# Fitting an antibody to a YgjP-like metallopeptidase domain

This site mixes bulky tryptophans and small alanines with charged side chains and exposed backbone. A binder has to cover the greasy parts while compensating polar groups for the water they lose. The target is a YgjP-like metallopeptidase domain-containing protein from an Acidobacteriota bacterium, and the binder is an antibody Fv.

Target: MQLPLVFDENPNQNPNENPCSNENQHAERRTLNAEPTHVLFVRHPRARRYILRVGDDGTVRVTVPRWGSKREARDFANGQRAWIERHLARLVVDRARRPPQLSRDDIAAGMARAKRELPPRLRELAALNGLAVARVSIRNQRWRWGSCNRGGHICLNWQLVAMPEWVRDYVLIHELMHLKRMDHSPRFWKLVAAACPAYREARAWLRAARSS

Starting design: VH: DVQLQESGPSLVKPSQTLSLTCSVTGDSIISHNWSWIRKFPGNRLEYMGYVGINGRTIYNPSLKSRISITRDTSKNQYYLDLNSVTTEDTATYYCANAPPQYWGQGTLVTVSA VL: DIVLTQSPATLSVTPGNSVSLSCRASQSLGDILHWYQQKSHESPRLLIKYNKKLASGIPSRFRGRGRGTRFRLSINSVETEDFGMYFCQQDLQLTLTFGGGTKLEIK

Here is the predicted structure of the unmutated complex.
């Protein structure tokens, strides 16, 4: 049983109607089956077509073109009901899979540990492989464990300290081998394999940790 | 001088949730990765899972639908919740860092009617 | 899951003699295997990490041997304090597993 879409006639009276903008901090709160989906219609003087958007907070908004009518906008939104429901359901799944939010103190503690442990280990591994590291930075990134630019600046994600030592060593060695080759060709992997014989297993570990 | 101490009930009835606390002294819980391990009668050890310094958890797949490991940094404690226990969950439960180097003393939990 | 098979289940030895405990893995671990000791009424203690690195405070009479799928823990000149359970453990996969243990007891 689907809830009907509820249309607001004119939301221009108070843009604070999105006072739930910070409700996204409560991402695990899914009251989908408790309330109908409200569709906000916003006329935009430069819009040339009806545009449906679903915000990260679950807000459903239709941009109405200058010549558009309320009747046509409602028909448009109703025609998109299946899409709206699928997109809202995907947002619920996506939020359930997000990593837990960390406090500022937790991140600061993790960064401090990483700054103590990772650069000395990186330089130790570099020396063992006849390499020198010009610059090392510790970053808080969501999408990568490390990087190396052509100037030899290596950036490492602080979250490496949450991994087993042998896995984090692989990441460090991976970035060190970029001091020799900036690609991921077979020759690059030959360098990595020589310095880190368990690199295939470390890559598998990292893939499994991402999907868990 | 990191020390860990398990606490919680020694007897749990089948179908209930087993809840244990690990209290950590000598270092901050937010500076390490923390795990739960159990030892069954007959000396078999099972790694149950851990919570990382980054707040992420990794669970033994055999327990994934029943286990939760959480932490409370203000109390310097982390927790094990194991749902829907059976007599097969009778074991000595240990908290430890990950990889395990510092271990608690262990607490025997018996699951029986 | 990686299965670790330890043998023998029980090993009786006279103090002063040397012993070797076996751990076999169901797939290659390289050197990513660890050894623990657990004496009666005590918590497990890390002896050796990564097959060959003695943990802090562990006597040199303990030594890891092997690689890949076949590992041994050697104890030269067993002392009375060495009796207890010994476990191997791998963390090559996300789910860490332990071997079934070997009990080292006085003959």
């Amino acid at each position: 049983m689907q809830l009907p879409l509820v249309f607001d006639e004119n939301p221009n009276q108070n843009p604070n109607e999105n006072p739930c903008s910070n409700e996204n901090q409560h991402a695990e709160r899914r009251t989908l089956n408790a309330e109908p989906t409200h569709v906000l219609f916003v006329r935009h003087p430069r819009a040339r077509r009806y545009i449906l958007r679903v915000g990260d907070d679950g807000t459903v908004r239709v941009t109405v073109p200058r010549w558009g009518s309320k009747r046509e906008a409602r028909d448009f939104a109703n025609g998109q009901r299946a899409w709206i429901e699928r997109h809202l359901a995907r947002l619920v799944v996506d939020r359930a899979r997000r990593p837990p939010q960390l406090s500022r103190d937790d991140i600061a503690a993790g960064m401090a540990r990483a700054k103590r442990e990772l650069p000395p280990r990186l330089r130790e591994l570099a020396a063992l492989n006849g390499l020198a590291v010009a610059r090392v930075s510790i970053r808080n990134q969501r999408w990568r464990w490390g990087s190396c630019n052509r100037g030899g600046h290596i950036c490492l994600n602080w979250q490496l300290v949450a991994m087993p030592e042998w896995v984090r060593d692989y990441v460090l060695i991976h970035e060190l081998m970029h001091l020799k080759r900036m690609d991921h060709s077979p020759r690059f992997w030959k360098l990595v394999a020589a310095a880190c014989p368990a690199y295939r297993e470390a890559r598998a570990w990292l893939r499994a940790a991402r999907s868990s | 001088d990191v020390q860990l101490q398990e606490s919680g009930p020694s007897l749990v009835k089948p179908s209930q949730t087993l809840s244990l606390t690990c209290s950590v002294t000598g270092d901050s819980i937010i500076s390490h990765n923390w795990s739960w391990i159990r030892k069954f009668p007959g000396n078999r050890l099972e790694y149950m899972g851990y919570v990382g310094i980054n707040g992420r958890t990794i669970y033994n797949p055999s327990l994934k639908s029943r286990i939760s490991i959480t932490r409370d940094t203000s109390k310097n404690q982390y927790y094990l919740d194991l749902n829907s226990v059976t007599t097969e969950d009778t074991a000595t439960y240990y908290c430890a860092n990950a990889p395990p180097q510092y271990w608690g003393q262990g607490t025997l939990v018996t699951v029986s009617a | 899951d990686i299965v670790l098979t330890q043998s023998p289940a029980t090993l009786s030895v006279t103090p002063g003699n040397s012993v070797s405990l076996s751990c076999r893995a169901s797939q290659s671990l390289g050197d990513i295997l660890h050894w623990y000791q657990q004496k009666s009424h005590e918590s497990p203690r890390l002896l050796i990490k990564y097959n060959k690195k003695l943990a802090s405070g562990i006597p040199s009479r303990f030594r890891g041997r092997g690689r890949g799928t076949r590992f041994r823990l050697s104890i030269n000149s067993v002392e009375t304090e060495d009796f207890g359970m010994y476990f191997c453990q791998q963390d090559l996969q996300l789910t860490l597993t332990f071997g079934g243990g070997t009990k080292l007891e006085i003959k």

All structures and binding outcomes here are computer predictions, not measurements. Binder residues are marked HC (heavy chain) or LC (light chain), unmarked residues belong to the target, and numbering is sequential along each chain. Each design modifies the working design, the best so far.

## Around W166, A162 and W205

Problem: Should I expect a binding boost from HC R to I at position 56, with LC I to F at 32, D to Y at 91 and L to I at 94?

Solution: No, expect a steep decline. Originally, HC R56 hydrogen-bonds to the A209 backbone, LC I32 and LC D91 engage W166, and LC L94 covers W205, A208 and A209. The variant cannot be placed reliably, so contacts cannot identify the cause.

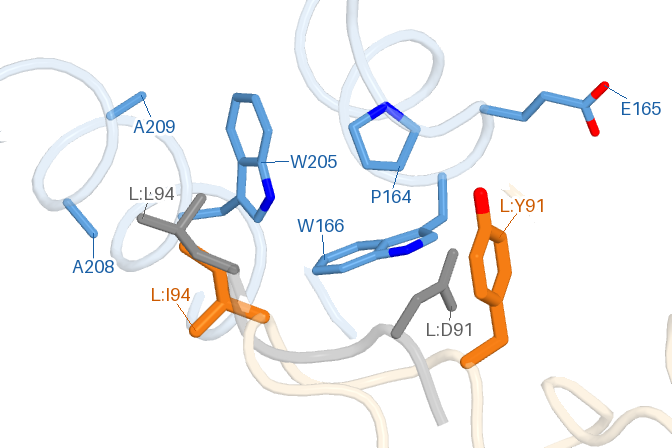
LC L to I at 94 and D to Y at 91 are shown near W166 and W205, with old side chains gray, new ones orange and target residues blue. Each close-up shows one of several predicted models, with close polar atoms joined by dashes; the text goes by what most predictions agree on, which may be fewer bonds.

Problem: My budget covers only improved binders. Does HC N to H at position 33 and I to F at 53, with LC Y to H at 50 and Q to M at 93, qualify?

Solution: It doesn't; predicted binding drops sharply. Beforehand, HC N33 bonds to the V161 backbone, HC I53 nestles among G110, W158, V161 and A162, LC Y50 meets E165 and W166, and LC Q93 grazes W205. Larger rings may crowd A162, but no dependable arrangement emerges to check this.

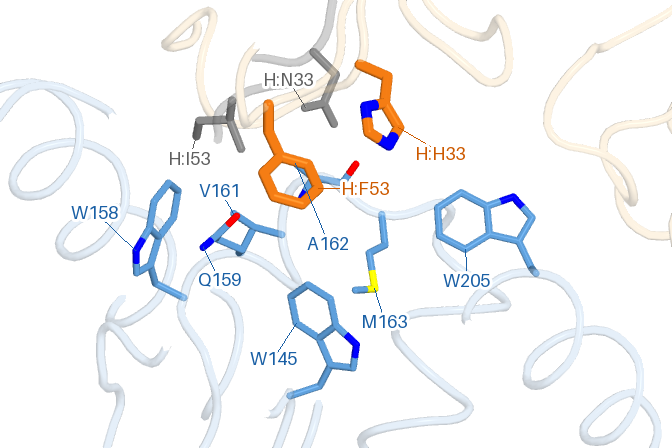
HC I to F at 53 and N to H at 33 appear beside W158, V161 and A162.

Problem: How does predicted affinity respond to LC I to V at position 32?

Solution: It falls. Both side chains rest against W166, though valine, a carbon smaller, may cover the ring less well in this setting.

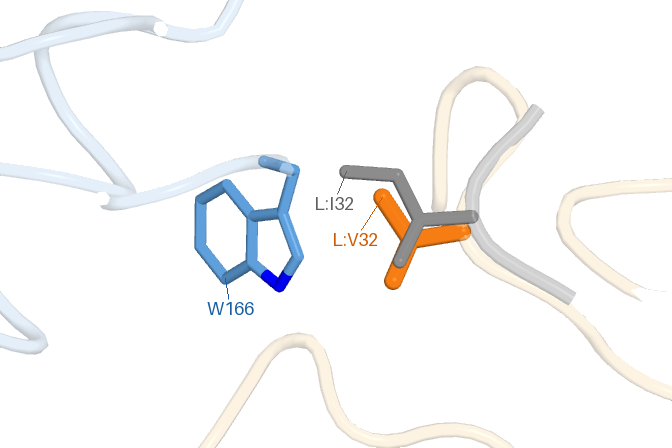
LC I to V at 32 appears beside W166, with the old binder overlaid on the new pose.

Problem: Does HC I to L at position 30, Y to N at 50 and N to T at 54, with LC L to T at 94, favour binding?

Solution: The model disfavours it. HC L30 keeps D106 but loses A109, HC N50 gives up faint contact with A162 and W205, and HC T54 loses A162 and the Q159 hydrogen bond. LC T94 keeps leucine's partners. The HC losses may matter, but no replacement is isolated.

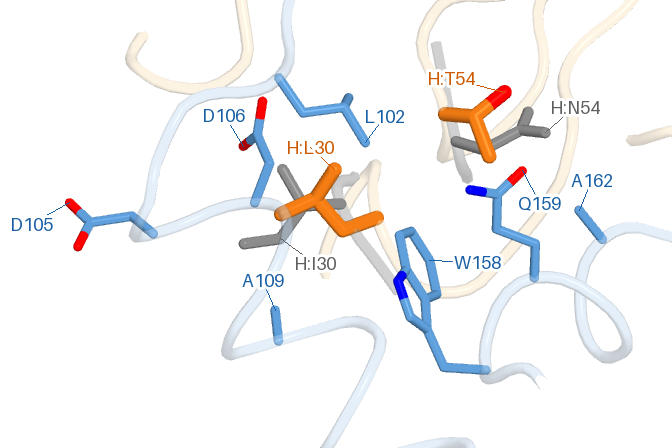
HC N to T at 54 and I to L at 30 appear with D106, A109 and Q159.

Problem: Is LC L to N at position 92 worth pursuing?

Solution: No, it is predicted to bind worse. Leucine lies against W166 and E201, whereas polar asparagine only skims them, and the LC D91 backbone bond to W166 disappears. A nonpolar side chain probably helps seat this loop.

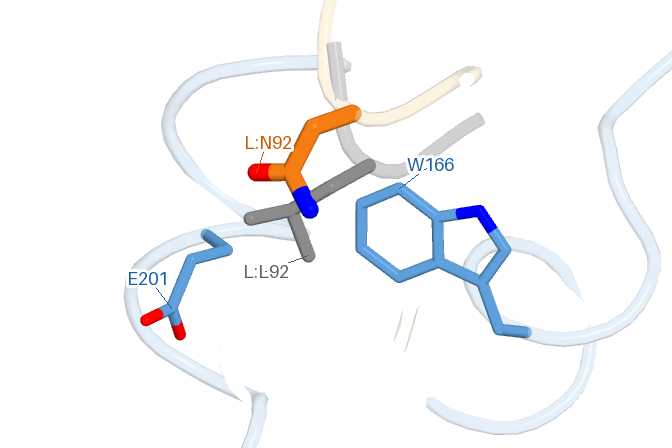
LC L to N at 92 appears with W166 and E201.

Problem: Should I expect LC L to F at position 94 to boost binding?

Solution: No, expect a decline. Phenylalanine retains A208 but loses W205 and A209, suggesting that a rigid ring fits this helix surface poorly.

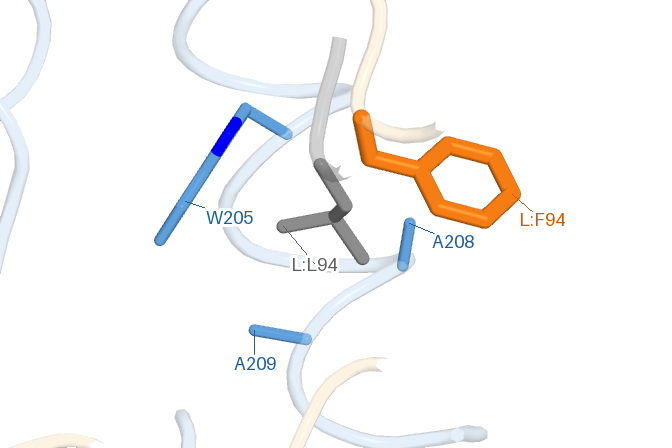
LC L to F at 94 faces W205, A208 and A209.

Problem: If only improvements earn funding, does LC L to T at position 94 qualify?

Solution: It doesn't; predicted binding is flat. Threonine still reaches W205, A208 and A209, so a smaller side chain seems adequate here. The starting sequence remains the working design.

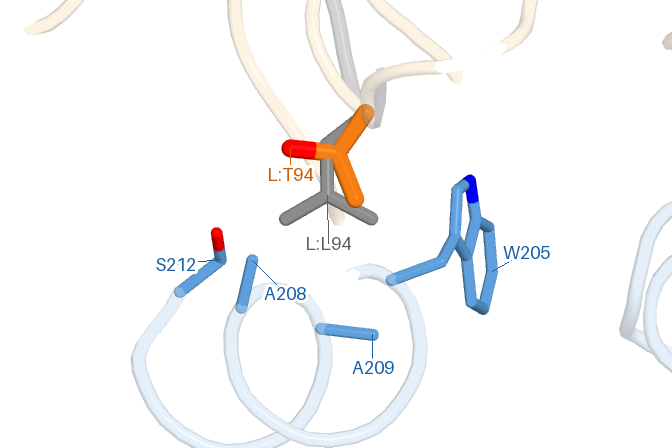
LC L to T at 94 faces W205, A208 and A209.

## Around E201 and the target's tail

Problem: Describe predicted affinity after HC S to T at position 31 and I to W at 58, with LC I to L at 32 and Y to R at 50.

Solution: It falls. The binder shifts, HC W58 trades W205 for S212, and LC R50 merely brushes W166, where tyrosine covers both it and E165. HC T31 keeps the backbone bond to R113, and LC L32 stays on W166. Losing the tyrosine ring is one possible cause.

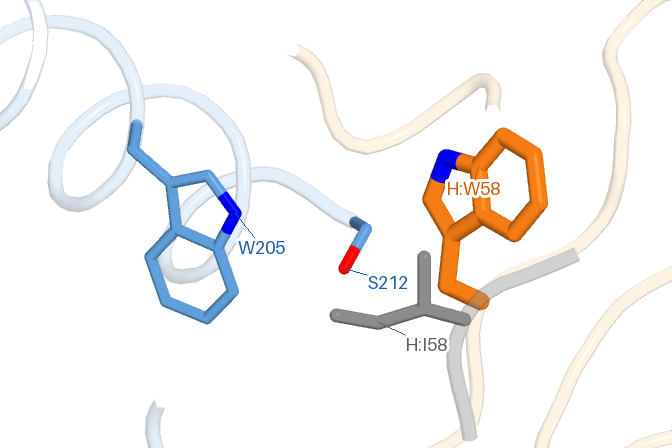
HC I to W at 58 appears with W205 and S212.

Problem: Does LC G to Y at position 30 favour binding or disfavour it?

Solution: It favours it, by prediction. Glycine makes no lasting contact, while tyrosine lies against P197, A198 and E201 and hydrogen-bonds to E201. A ring with a polar tip plausibly suits this mixed patch. The replacement joins the working design.

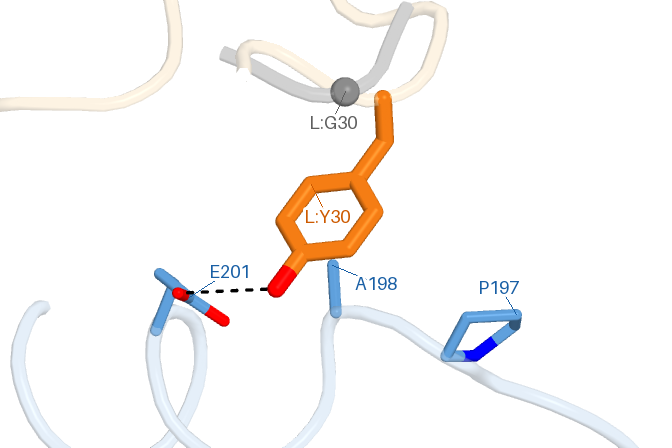
LC G to Y at 30 appears with P197, A198 and E201.

Problem: Is HC Y to F at position 50 and T to N at 57, with LC Y to R at 30 and Y to F at 50, worth pursuing?

Solution: No, modelled binding weakens. Without hydroxyls, HC F50 loses its bond to the A162 backbone, and LC F50 its bonds to the E165 and W166 backbone. HC N57 loses a glancing S212 contact, and the binder shifts. LC R30 forms a salt bridge with E201, apparently without rescuing the combination.

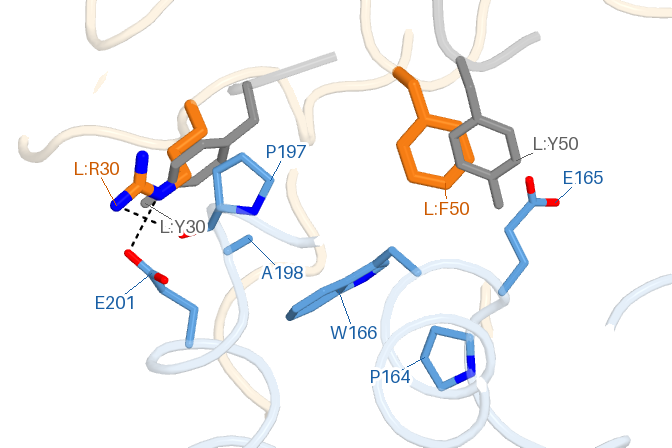
LC Y to R at 30 and Y to F at 50 appear with E165, W166 and E201.

Problem: Should I expect a boost from HC I to F at position 58?

Solution: Yes, a boost is predicted. Contact moves from W205 to S212, while HC I30 gains L102 and HC I53 gains Q159. Bonds to the V161 and A162 backbone are lost, so the contacts do not clearly explain the gain. The working design adopts HC F58.

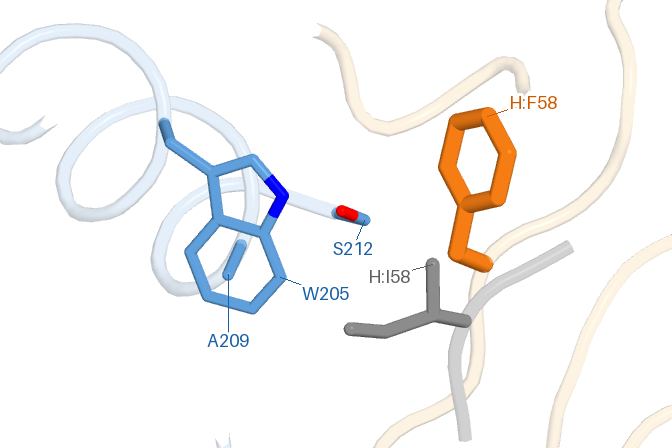
HC I to F at 58 appears with W205, A209 and S212.

Problem: On a budget reserved for improvements, does LC L to T at position 94 qualify in this background?

Solution: It doesn't; predicted binding goes down. This time threonine holds W205 but loses A208 and A209. Its shorter reach may matter more alongside HC F58.

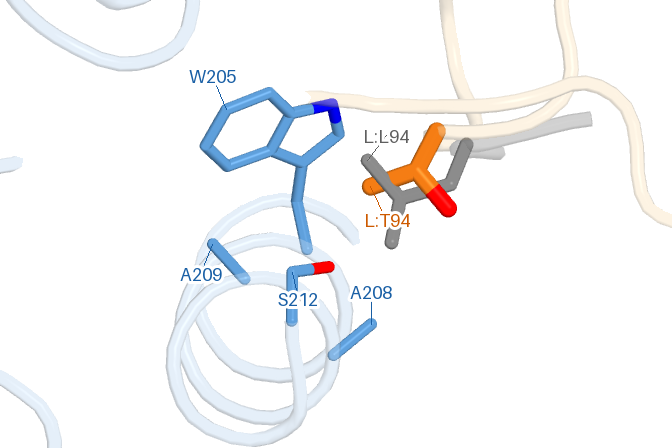
LC L to T at 94 appears with W205, A208 and A209.

## The HC loops and their LC neighbours

Problem: Describe the change in predicted affinity from HC Q to K at position 101.

Solution: It holds steady. Neither side chain maintains contact with the target, so the added charge probably finds no partner. Glutamine stays.

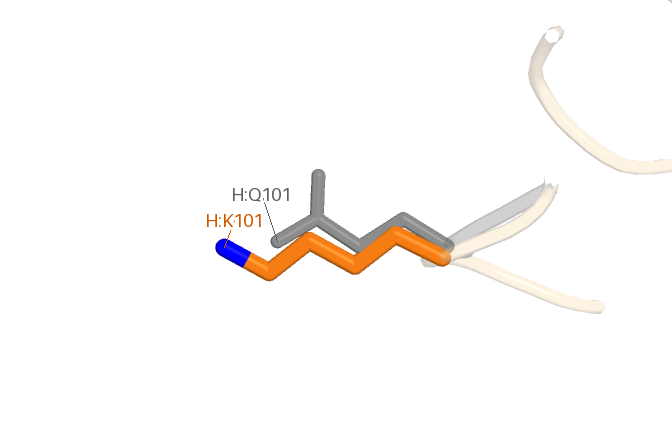
HC Q to K at 101 is shown with no target residue close enough to draw.

Problem: Does HC G to L at position 52, G to L at 55 and T to I at 57, with LC L to T at 94, favour binding?

Solution: The model favours it. The binder shifts, with HC L52 settling on A162 and HC L55 on Q101 and L102, where the glycines offer almost no contact. HC I57 loses a faint S212 contact, and LC T94 keeps only W205. The leucines plausibly fill empty space, though neither is tested alone. All four replacements enter the working design.

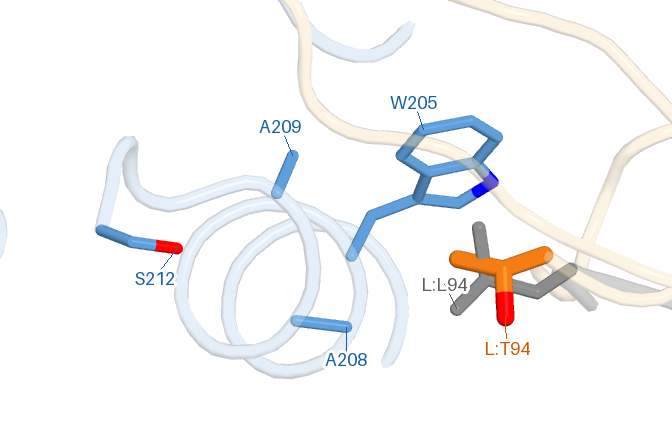
LC L to T at 94 is shown near W205, A208, A209 and S212.

Problem: Is HC H to W at position 32 and N to S at 33, with LC Y to V at 30 and Y to H at 50, worth pursuing?

Solution: No, it is expected to bind worse. HC W32, like histidine, only grazes R113. HC S33 loses the bond to the A162 backbone, LC V30 loses P197 and the E201 bond, and LC H50 loses E165 and the bond to the W166 backbone. These shorter side chains may lack the necessary reach.

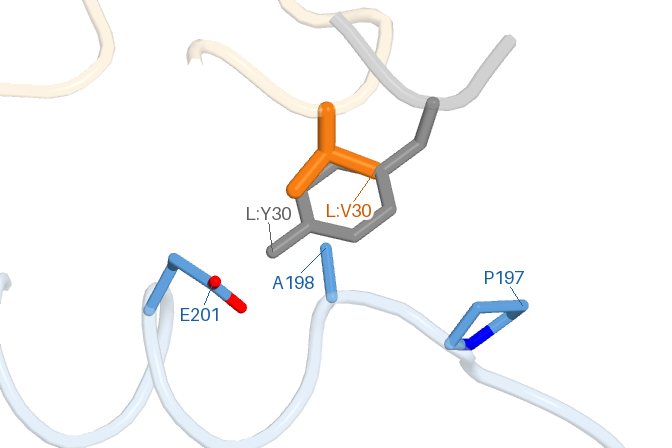
LC Y to V at 30 appears with P197, A198 and E201.

Problem: Should I expect LC I to V at position 32 to boost binding in this background?

Solution: No, expect no real change. Valine keeps W166, and LC D91 gains P164, perhaps offsetting the cost seen earlier. Isoleucine stays.

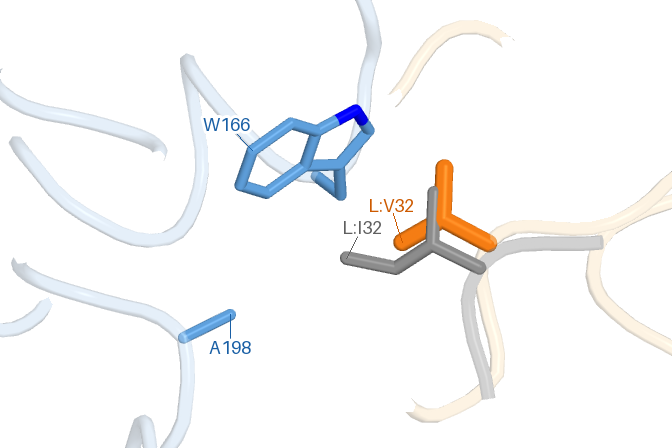
LC I to V at 32 appears with W166 and A198.

## The whole interface

The best design carries HC L52, HC L55, HC I57, HC F58, LC Y30 and LC T94, and is predicted to bind far better than the start.

Final design: VH: DVQLQESGPSLVKPSQTLSLTCSVTGDSIISHNWSWIRKFPGNRLEYMGYVLINLRIFYNPSLKSRISITRDTSKNQYYLDLNSVTTEDTATYYCANAPPQYWGQGTLVTVSA VL: DIVLTQSPATLSVTPGNSVSLSCRASQSLYDILHWYQQKSHESPRLLIKYNKKLASGIPSRFRGRGRGTRFRLSINSVETEDFGMYFCQQDLQTTLTFGGGTKLEIK

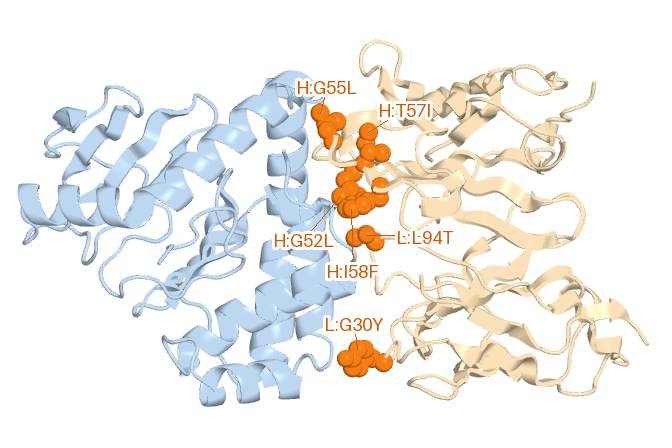
The final complex shows the target in pale blue, the binder in pale orange and side chains changed from the start as orange spheres.

The predictions favour nonpolar cover for W166 from LC I32, LC Y50 and LC L92, and a hydrogen-bonding ring, LC Y30, beside P197 and E201. They also favour aromatic HC F58, which finally rests on W205, A208 and A209, and the combination that puts HC L52 on A162 and HC L55 on Q101 and L102.

Polar contacts complete the modelled interface: HC N33 bonds to the A162 backbone, HC N54 to Q159, and LC D91 makes backbone bonds with W166 and W205. Salt bridges join HC R71 to D106 and LC K49 to E165.

The predictions argue against asparagine at LC 92, phenylalanine at LC 94, and combinations that strip hydrogen bonds from the target's backbone. Smaller side chains at LC 32 and LC 94 are tolerated only in some backgrounds, so they need rechecking whenever the surrounding interface changes.